Researcher: The target is an archaeal dinitrogenase iron-molybdenum cofactor biosynthesis domain-containing protein: MKICVTAEEPQLSSLIAEEFGHAPYFIIYDSFTQKWDAVPNDAGPSTEGAGMVAAEQIARLEADVVLTGFIGPHGVKKLRSRNIKIIQDEEGTVEAAIKKYIKKHGNECVPAKTSTRTDFPE

The starting nanobody, numbered sequentially, is: QLQLVESGGGLVQAGGSLRLSCTASGSTLNMGWFRQGPGKEREFVAVIFLPLDVTYYVDSVKGRFTISRDNAKNTLYLQMNSLKSEDTAVYYCAANSARDPETLYWGKGTRVTVSS

Structure prediction before any mutation:
Amino acid sequence: MKICVTAEEPQLSSLIAEEFGHAPYFIIYDSFTQKWDAVPNDAGPSTEGAGMVAAEQIARLEADVVLTGFIGPHGVKKLRSRNIKIIQDEEGTVEAAIKKYIKKHGNECVPAKTSTRTDFPE
Amino acid sequence: QLQLVESGGGLVQAGGSLRLSCTASGSTLNMGWFRQGPGKEREFVAVIFLPLDVTYYVDSVKGRFTISRDNAKNTLYLQMNSLKSEDTAVYYCAANSARDPETLYWGKGTRVTVSS
């Protein structure tokens, strides 16, 4: 599962961005591989329709869920049209938000694809 | 090939404790415990996510069960305290690996029976 978080800085220790469309960075965490990356938001501070631009970028990153501060109705609509789950009004650090999500939804954060057997071969 | 071997199952009286172990024969990323009770679907019990060191527990076991992992031994533990008859199940270890991170592999399971 890929968890995207809007961020003020490109580190897990950074604060969550208060506004979705104008977040400086997106942090993407992959719960299957336990790896993460940070990307700058293509929507600059002056971009009109920044929520739509941000949502499109996040969809290209293959995010399954977005954790963010405030998000406007157009950003919500765009993310939902791409089947991306939204957790809004998050505060604190990126790392804390990811941990909170996993602590609540951790059964969704492991691979769904399994062996067709109940035990390992051998 | 990733191989998982569970141990520590058995018969225990209600209110008792058991400790389950699972040793992996290869490199693992996520490791966790599932269970399947009589006439029930298999369910998640507990999972540990590294390197964040965050754990997930199903509500029915919170405060009673503790998952832990010894990375040096590639071993996962489940400490089960205050056992109840509804905890009777086959307990499965599950893991994914870096070679195939999108697939869970499981062991054969270990049976836990909680008698009243």

Modeller: All structures and outcomes here are computed predictions, not measurements.

Researcher: What do L50I and P51I do to the binder?

Modeller: They are predicted to be harmful. A backbone hydrogen bond to target Q34 passes from binder position 50 to 51, the pose shifts, and binder N30 loses its bond to target S31. Neither mutation can be blamed alone.

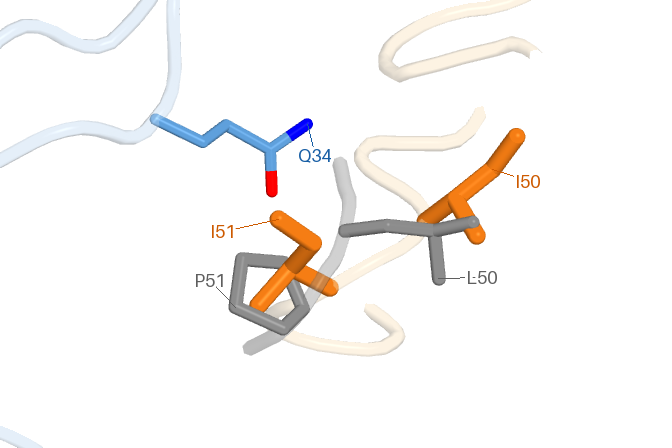
L50I and P51I beside target Q34, with old side chains gray, new ones orange and target residues blue. Here and below, any dashes link polar atoms that lie close in one sampled model; the text counts only contacts that most of the models share.

Researcher: And L52I with E102D?

Modeller: The modelled interface deteriorates. Binder I52 keeps leucine's contacts with target Y29, E95 and K99 and adds I98, but the shorter D102 loses target F32 and the binder shifts. The starting design remains the template.

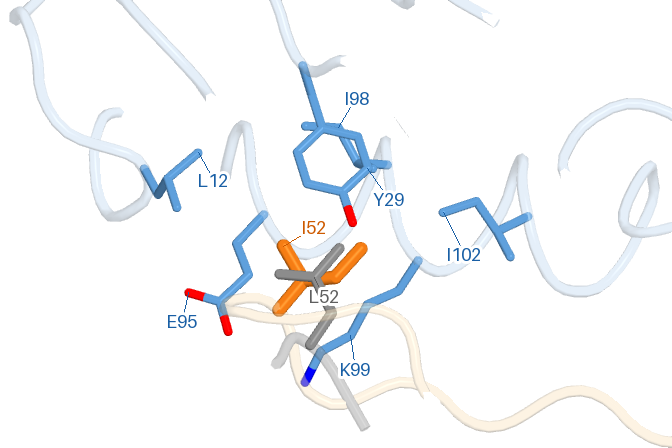
L52I among target Y29, E95, I98 and K99.

Researcher: What about L50H and V54Y?

Modeller: That pair is predicted to be severely damaging. Binder L50 bonds to target Q34, while V54 rests against helical target residues K99, I102 and K103. Tyrosine may crowd that helix, but no reliable pose emerges to show it.

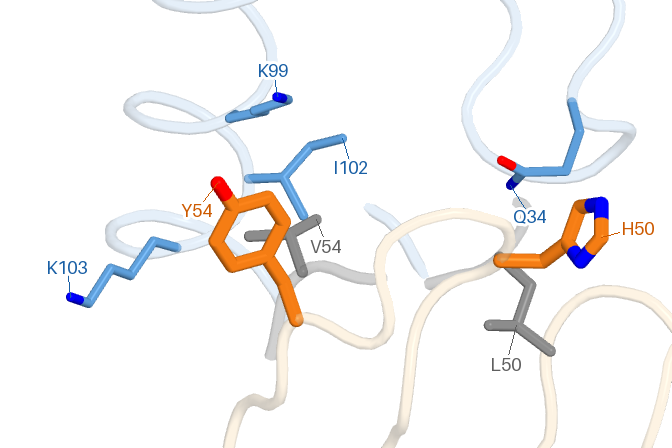
L50H and V54Y with target Q34, K99, I102 and K103.

Researcher: How do F49M and Y56S fare?

Modeller: The modelled interface improves, and this candidate becomes the template. Binder M49 retains phenylalanine's packing against target I102, C109 and V110, though not G106. Where tyrosine lay against target G106 and N107, S56 hydrogen-bonds to the target backbone at I102, K103 and G106. A small hydroxyl side chain plausibly fits closer to the helix, although the mutations share the credit.

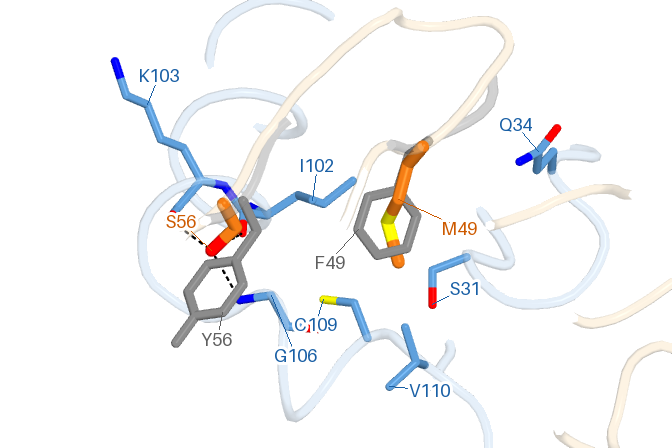
F49M and Y56S with target I102, K103, G106, C109 and V110.

Researcher: What follows from L29S with L104F?

Modeller: This is expected to be a weaker binder. Serine gives up leucine's packing on target T33 and Q34 and its backbone bond to Q34. Binder F104 keeps target P111 and reaches F32, but the backbone bonds to target K113 and S115 disappear as the pose moves.

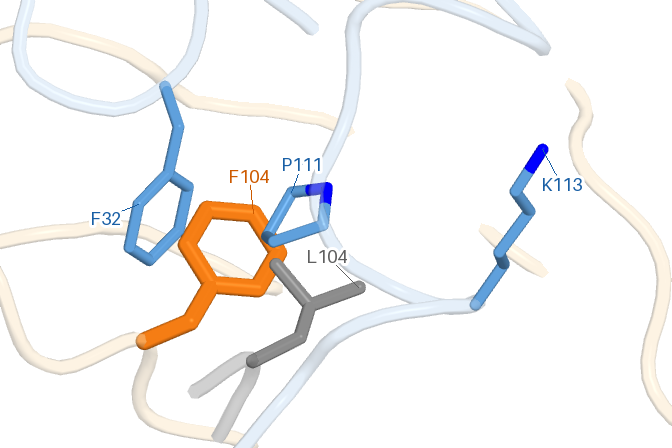
L104F near target F32, P111 and K113.

Researcher: Suppose L104F comes with N96D instead?

Modeller: The modelled interface deteriorates sharply, leaving no dependable pose. In the template, N96 bonds to the backbone of target F32 and, like L104, touches target P111. Aspartate's side chain cannot donate a hydrogen bond, which may contribute.

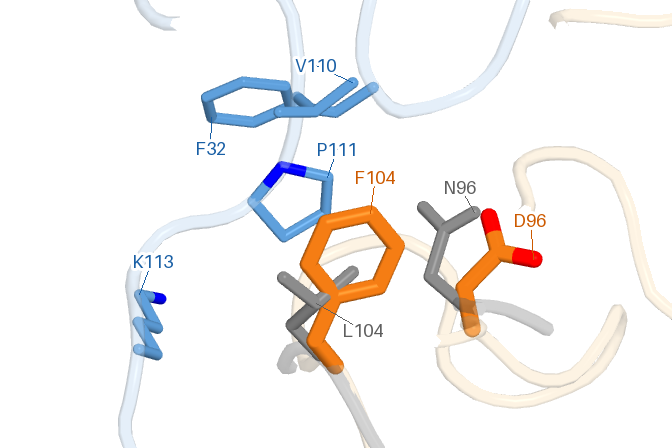
N96D and L104F with target F32, V110, P111 and K113.

Researcher: What about L29Y and L52H?

Modeller: They are predicted to be very harmful, and the binder cannot be placed with confidence. Both leucines supply packing: L29 against target T33 and Q34, and L52 against target Y29, E95, I98 and K99. Polar histidine may suit the latter patch poorly.

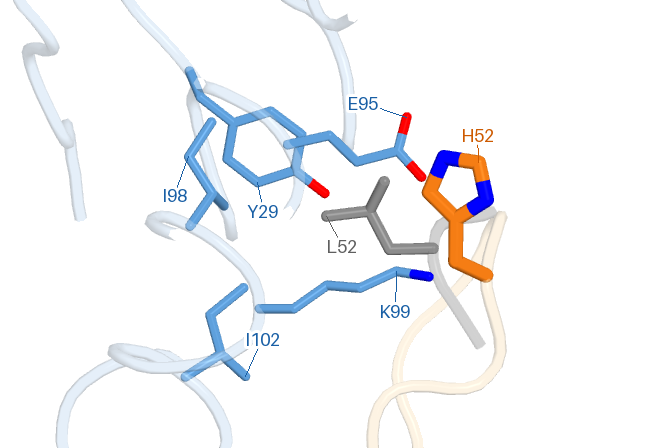
L52H, overlaid on the template's pose, among target Y29, E95, I98 and K99.

Researcher: And P51I with S56Y?

Modeller: A much weaker binder is expected. Binder I51 keeps proline's contact with target Q34 and adds a backbone bond. Y56 packs along the target helix and bonds to the backbone of N107, but forfeits serine's bonds to I102, K103 and G106, possibly a costly exchange.

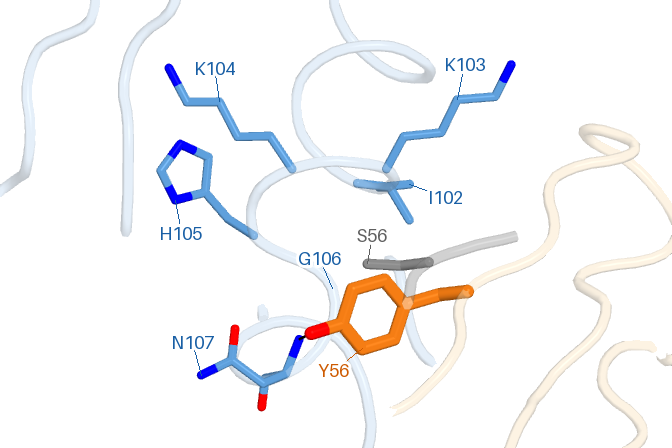
S56Y beside target I102, K103, G106 and N107.

Researcher: What if S56Y is paired with E102D?

Modeller: The combination is predicted to be highly damaging. Binder E102 only grazes the target in the template, so losing serine's bonds seems the likelier cause, but the new contacts are too uncertain to tell.

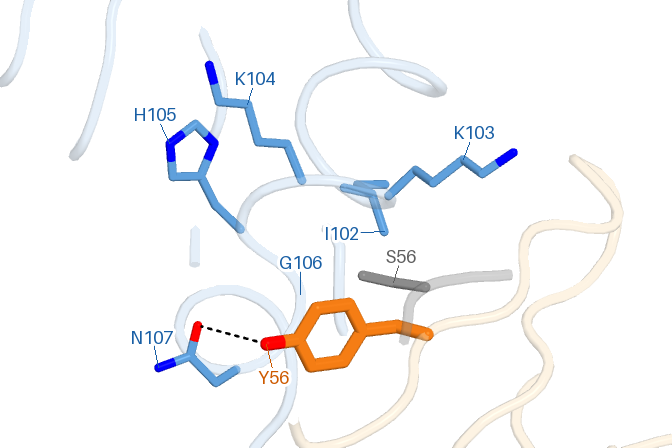
S56Y with the target stretch from I102 to N107.

Researcher: How about L50F and S56R?

Modeller: The modelled interface deteriorates greatly, and no trustworthy pose results. Long, charged arginine may not fit serine's place beside target K103. The effect of phenylalanine on the backbone bond to target Q34 is unknown.

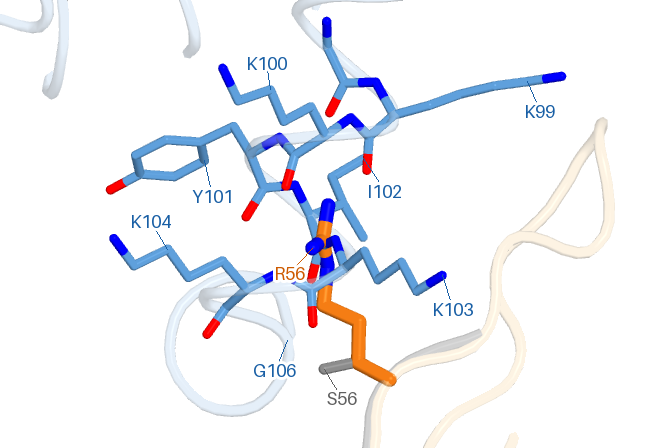
S56R, overlaid on the template's pose, near target K99, I102, K103 and G106.

Researcher: What happens with L29S and N30S?

Modeller: This candidate is expected to bind far more weakly. Both serines merely brush the target, losing L29's packing and the pair's hydrogen bonds to target S31 and Q34. Binder L50 also loses its bond to Q34. The short side chains apparently leave this patch unsupported.

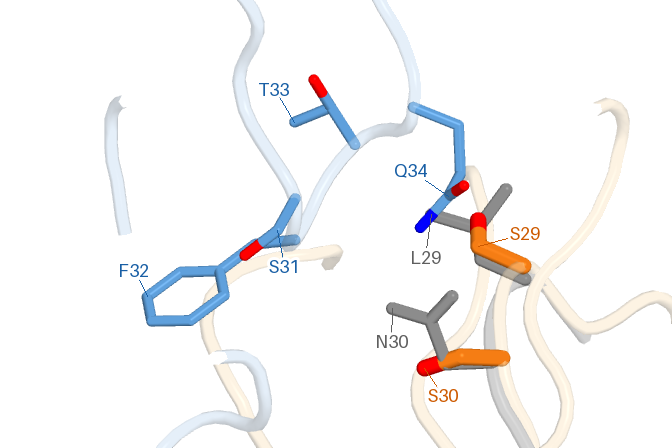
L29S and N30S facing target S31, F32, T33 and Q34.

Researcher: And L29E with T103V?

Modeller: Those are predicted to be damaging. Binder E29 hardly engages target T33 and Q34, perhaps because a charged group replaces leucine's nonpolar surface poorly. Binder position 103 trades target T114 and S115 for R117.

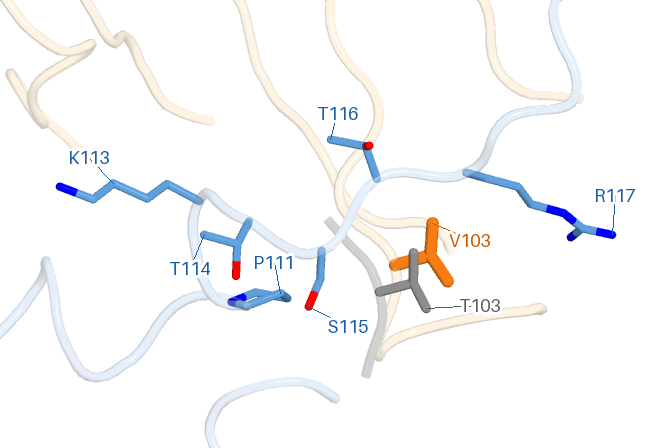
T103V along the target loop containing T114, S115 and R117.

Researcher: What do V47A and E102Y give?

Modeller: A weaker binder is expected. Binder Y102 makes contacts that glutamate largely lacked, bonding to target D30 and packing against F32 and T33. However, alanine surrenders most of valine's contact with target G106 and V110, which may outweigh those gains.

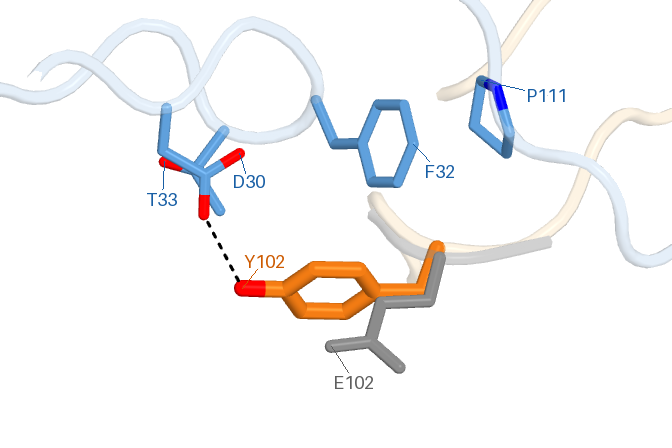
E102Y near target D30, F32, T33 and P111.

Researcher: How does L50E with S56Y turn out?

Modeller: It is predicted to be strongly harmful. The mutations alter positions that bond to target Q34 and the helix backbone, and no credible pose remains. Every candidate restoring Y56 alongside M49 fares badly, though each carries another mutation.

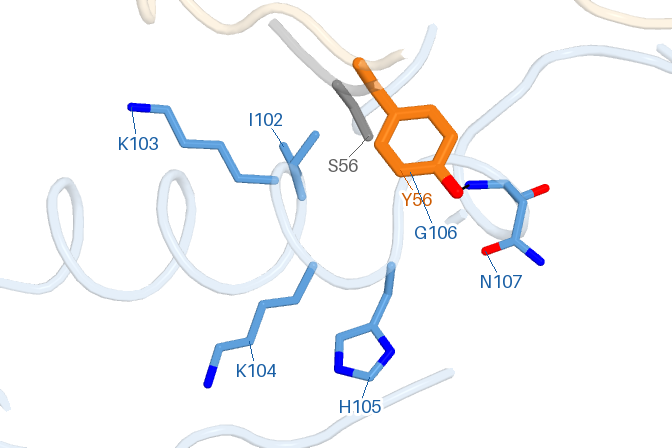
S56Y alongside target I102, K103, G106 and N107.

Researcher: What about L50Y and V54M?

Modeller: The modelled interface deteriorates. Binder Y50 lacks leucine's backbone bond to target Q34, and M54 keeps target K99 and I102 but loses K103. Nearby, binder L52 loses target E95, so compact valine may fit this helix better.

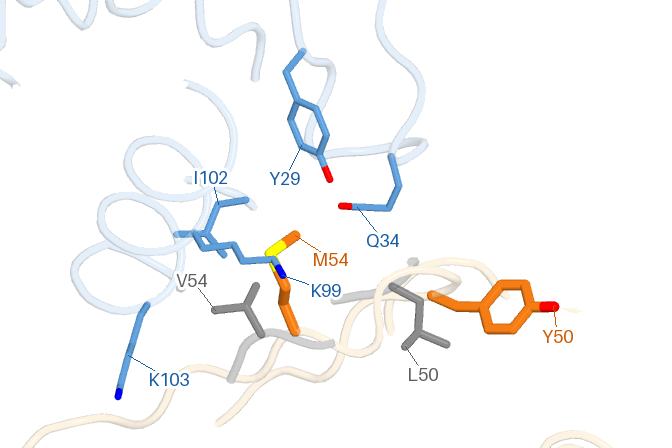
L50Y and V54M with target Q34, K99, I102 and K103.

Researcher: And N30Q with L104E?

Modeller: Together they are predicted to be advantageous, and both enter the template. Binder Q30 exchanges asparagine's bonds to target S31 and Q34 for packing on V110. E104 keeps target P111 but loses the backbone bonds to K113 and S115. The pose shifts, bringing binder F34 and F44 onto target V110 and binder R42 onto K113, while L50 and P51 release target Q34. The new packing may repay the lost bonds, but neither mutation is isolated.

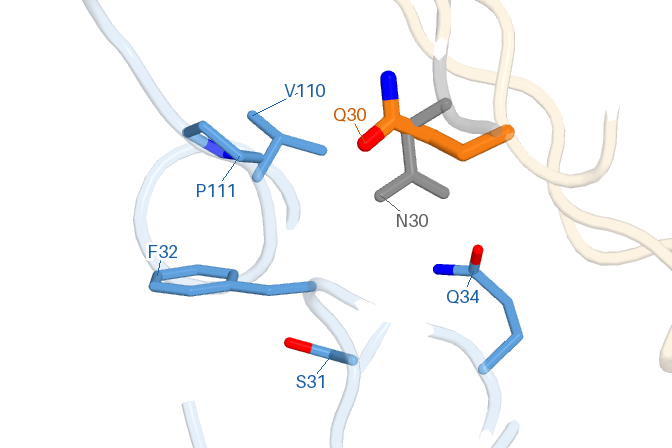
N30Q with target S31, F32, Q34, V110 and P111.

Researcher: Which design is best overall?

Modeller: The predictions favor the one carrying N30Q, F49M, Y56S and L104E: QLQLVESGGGLVQAGGSLRLSCTASGSTLQMGWFRQGPGKEREFVAVIMLPLDVTSYVDSVKGRFTISRDNAKNTLYLQMNSLKSEDTAVYYCAANSARDPETEYWGKGTRVTVSS

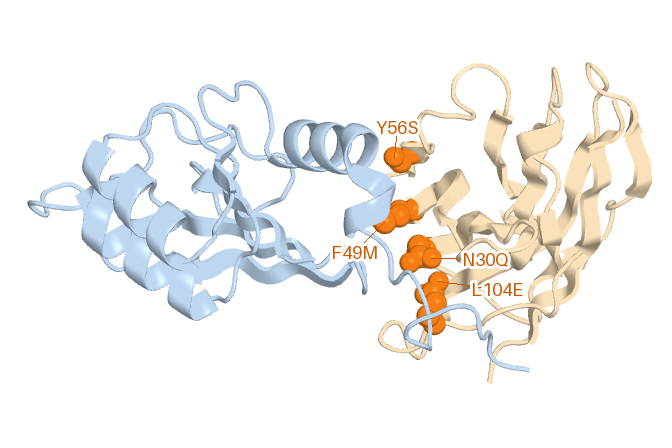
The final complex, with the target pale blue, the binder pale orange and mutated side chains as orange spheres.

Researcher: What does this target want from a binder?

Modeller: Along the target's helical surface from E95 to C109, the predictions favor nonpolar binder residues M49, L52 and V54, with a small hydrogen-bonding serine at 56. Target V110 is covered by binder Q30, F34, F44 and V47. At target F32 to K35, binder L29 and P101 provide packing, N96 hydrogen bonds, and E102 a salt bridge to K35. Binder E104 rests against target P111.

The predictions argue against bulky residues at 56 alongside M49, larger ones at 54, alanine at 47, aspartate at 96, phenylalanine at 104, and the replacements tried for leucines 29, 50 and 52. Because every mutation comes in a pair, these preferences for single positions remain inferences.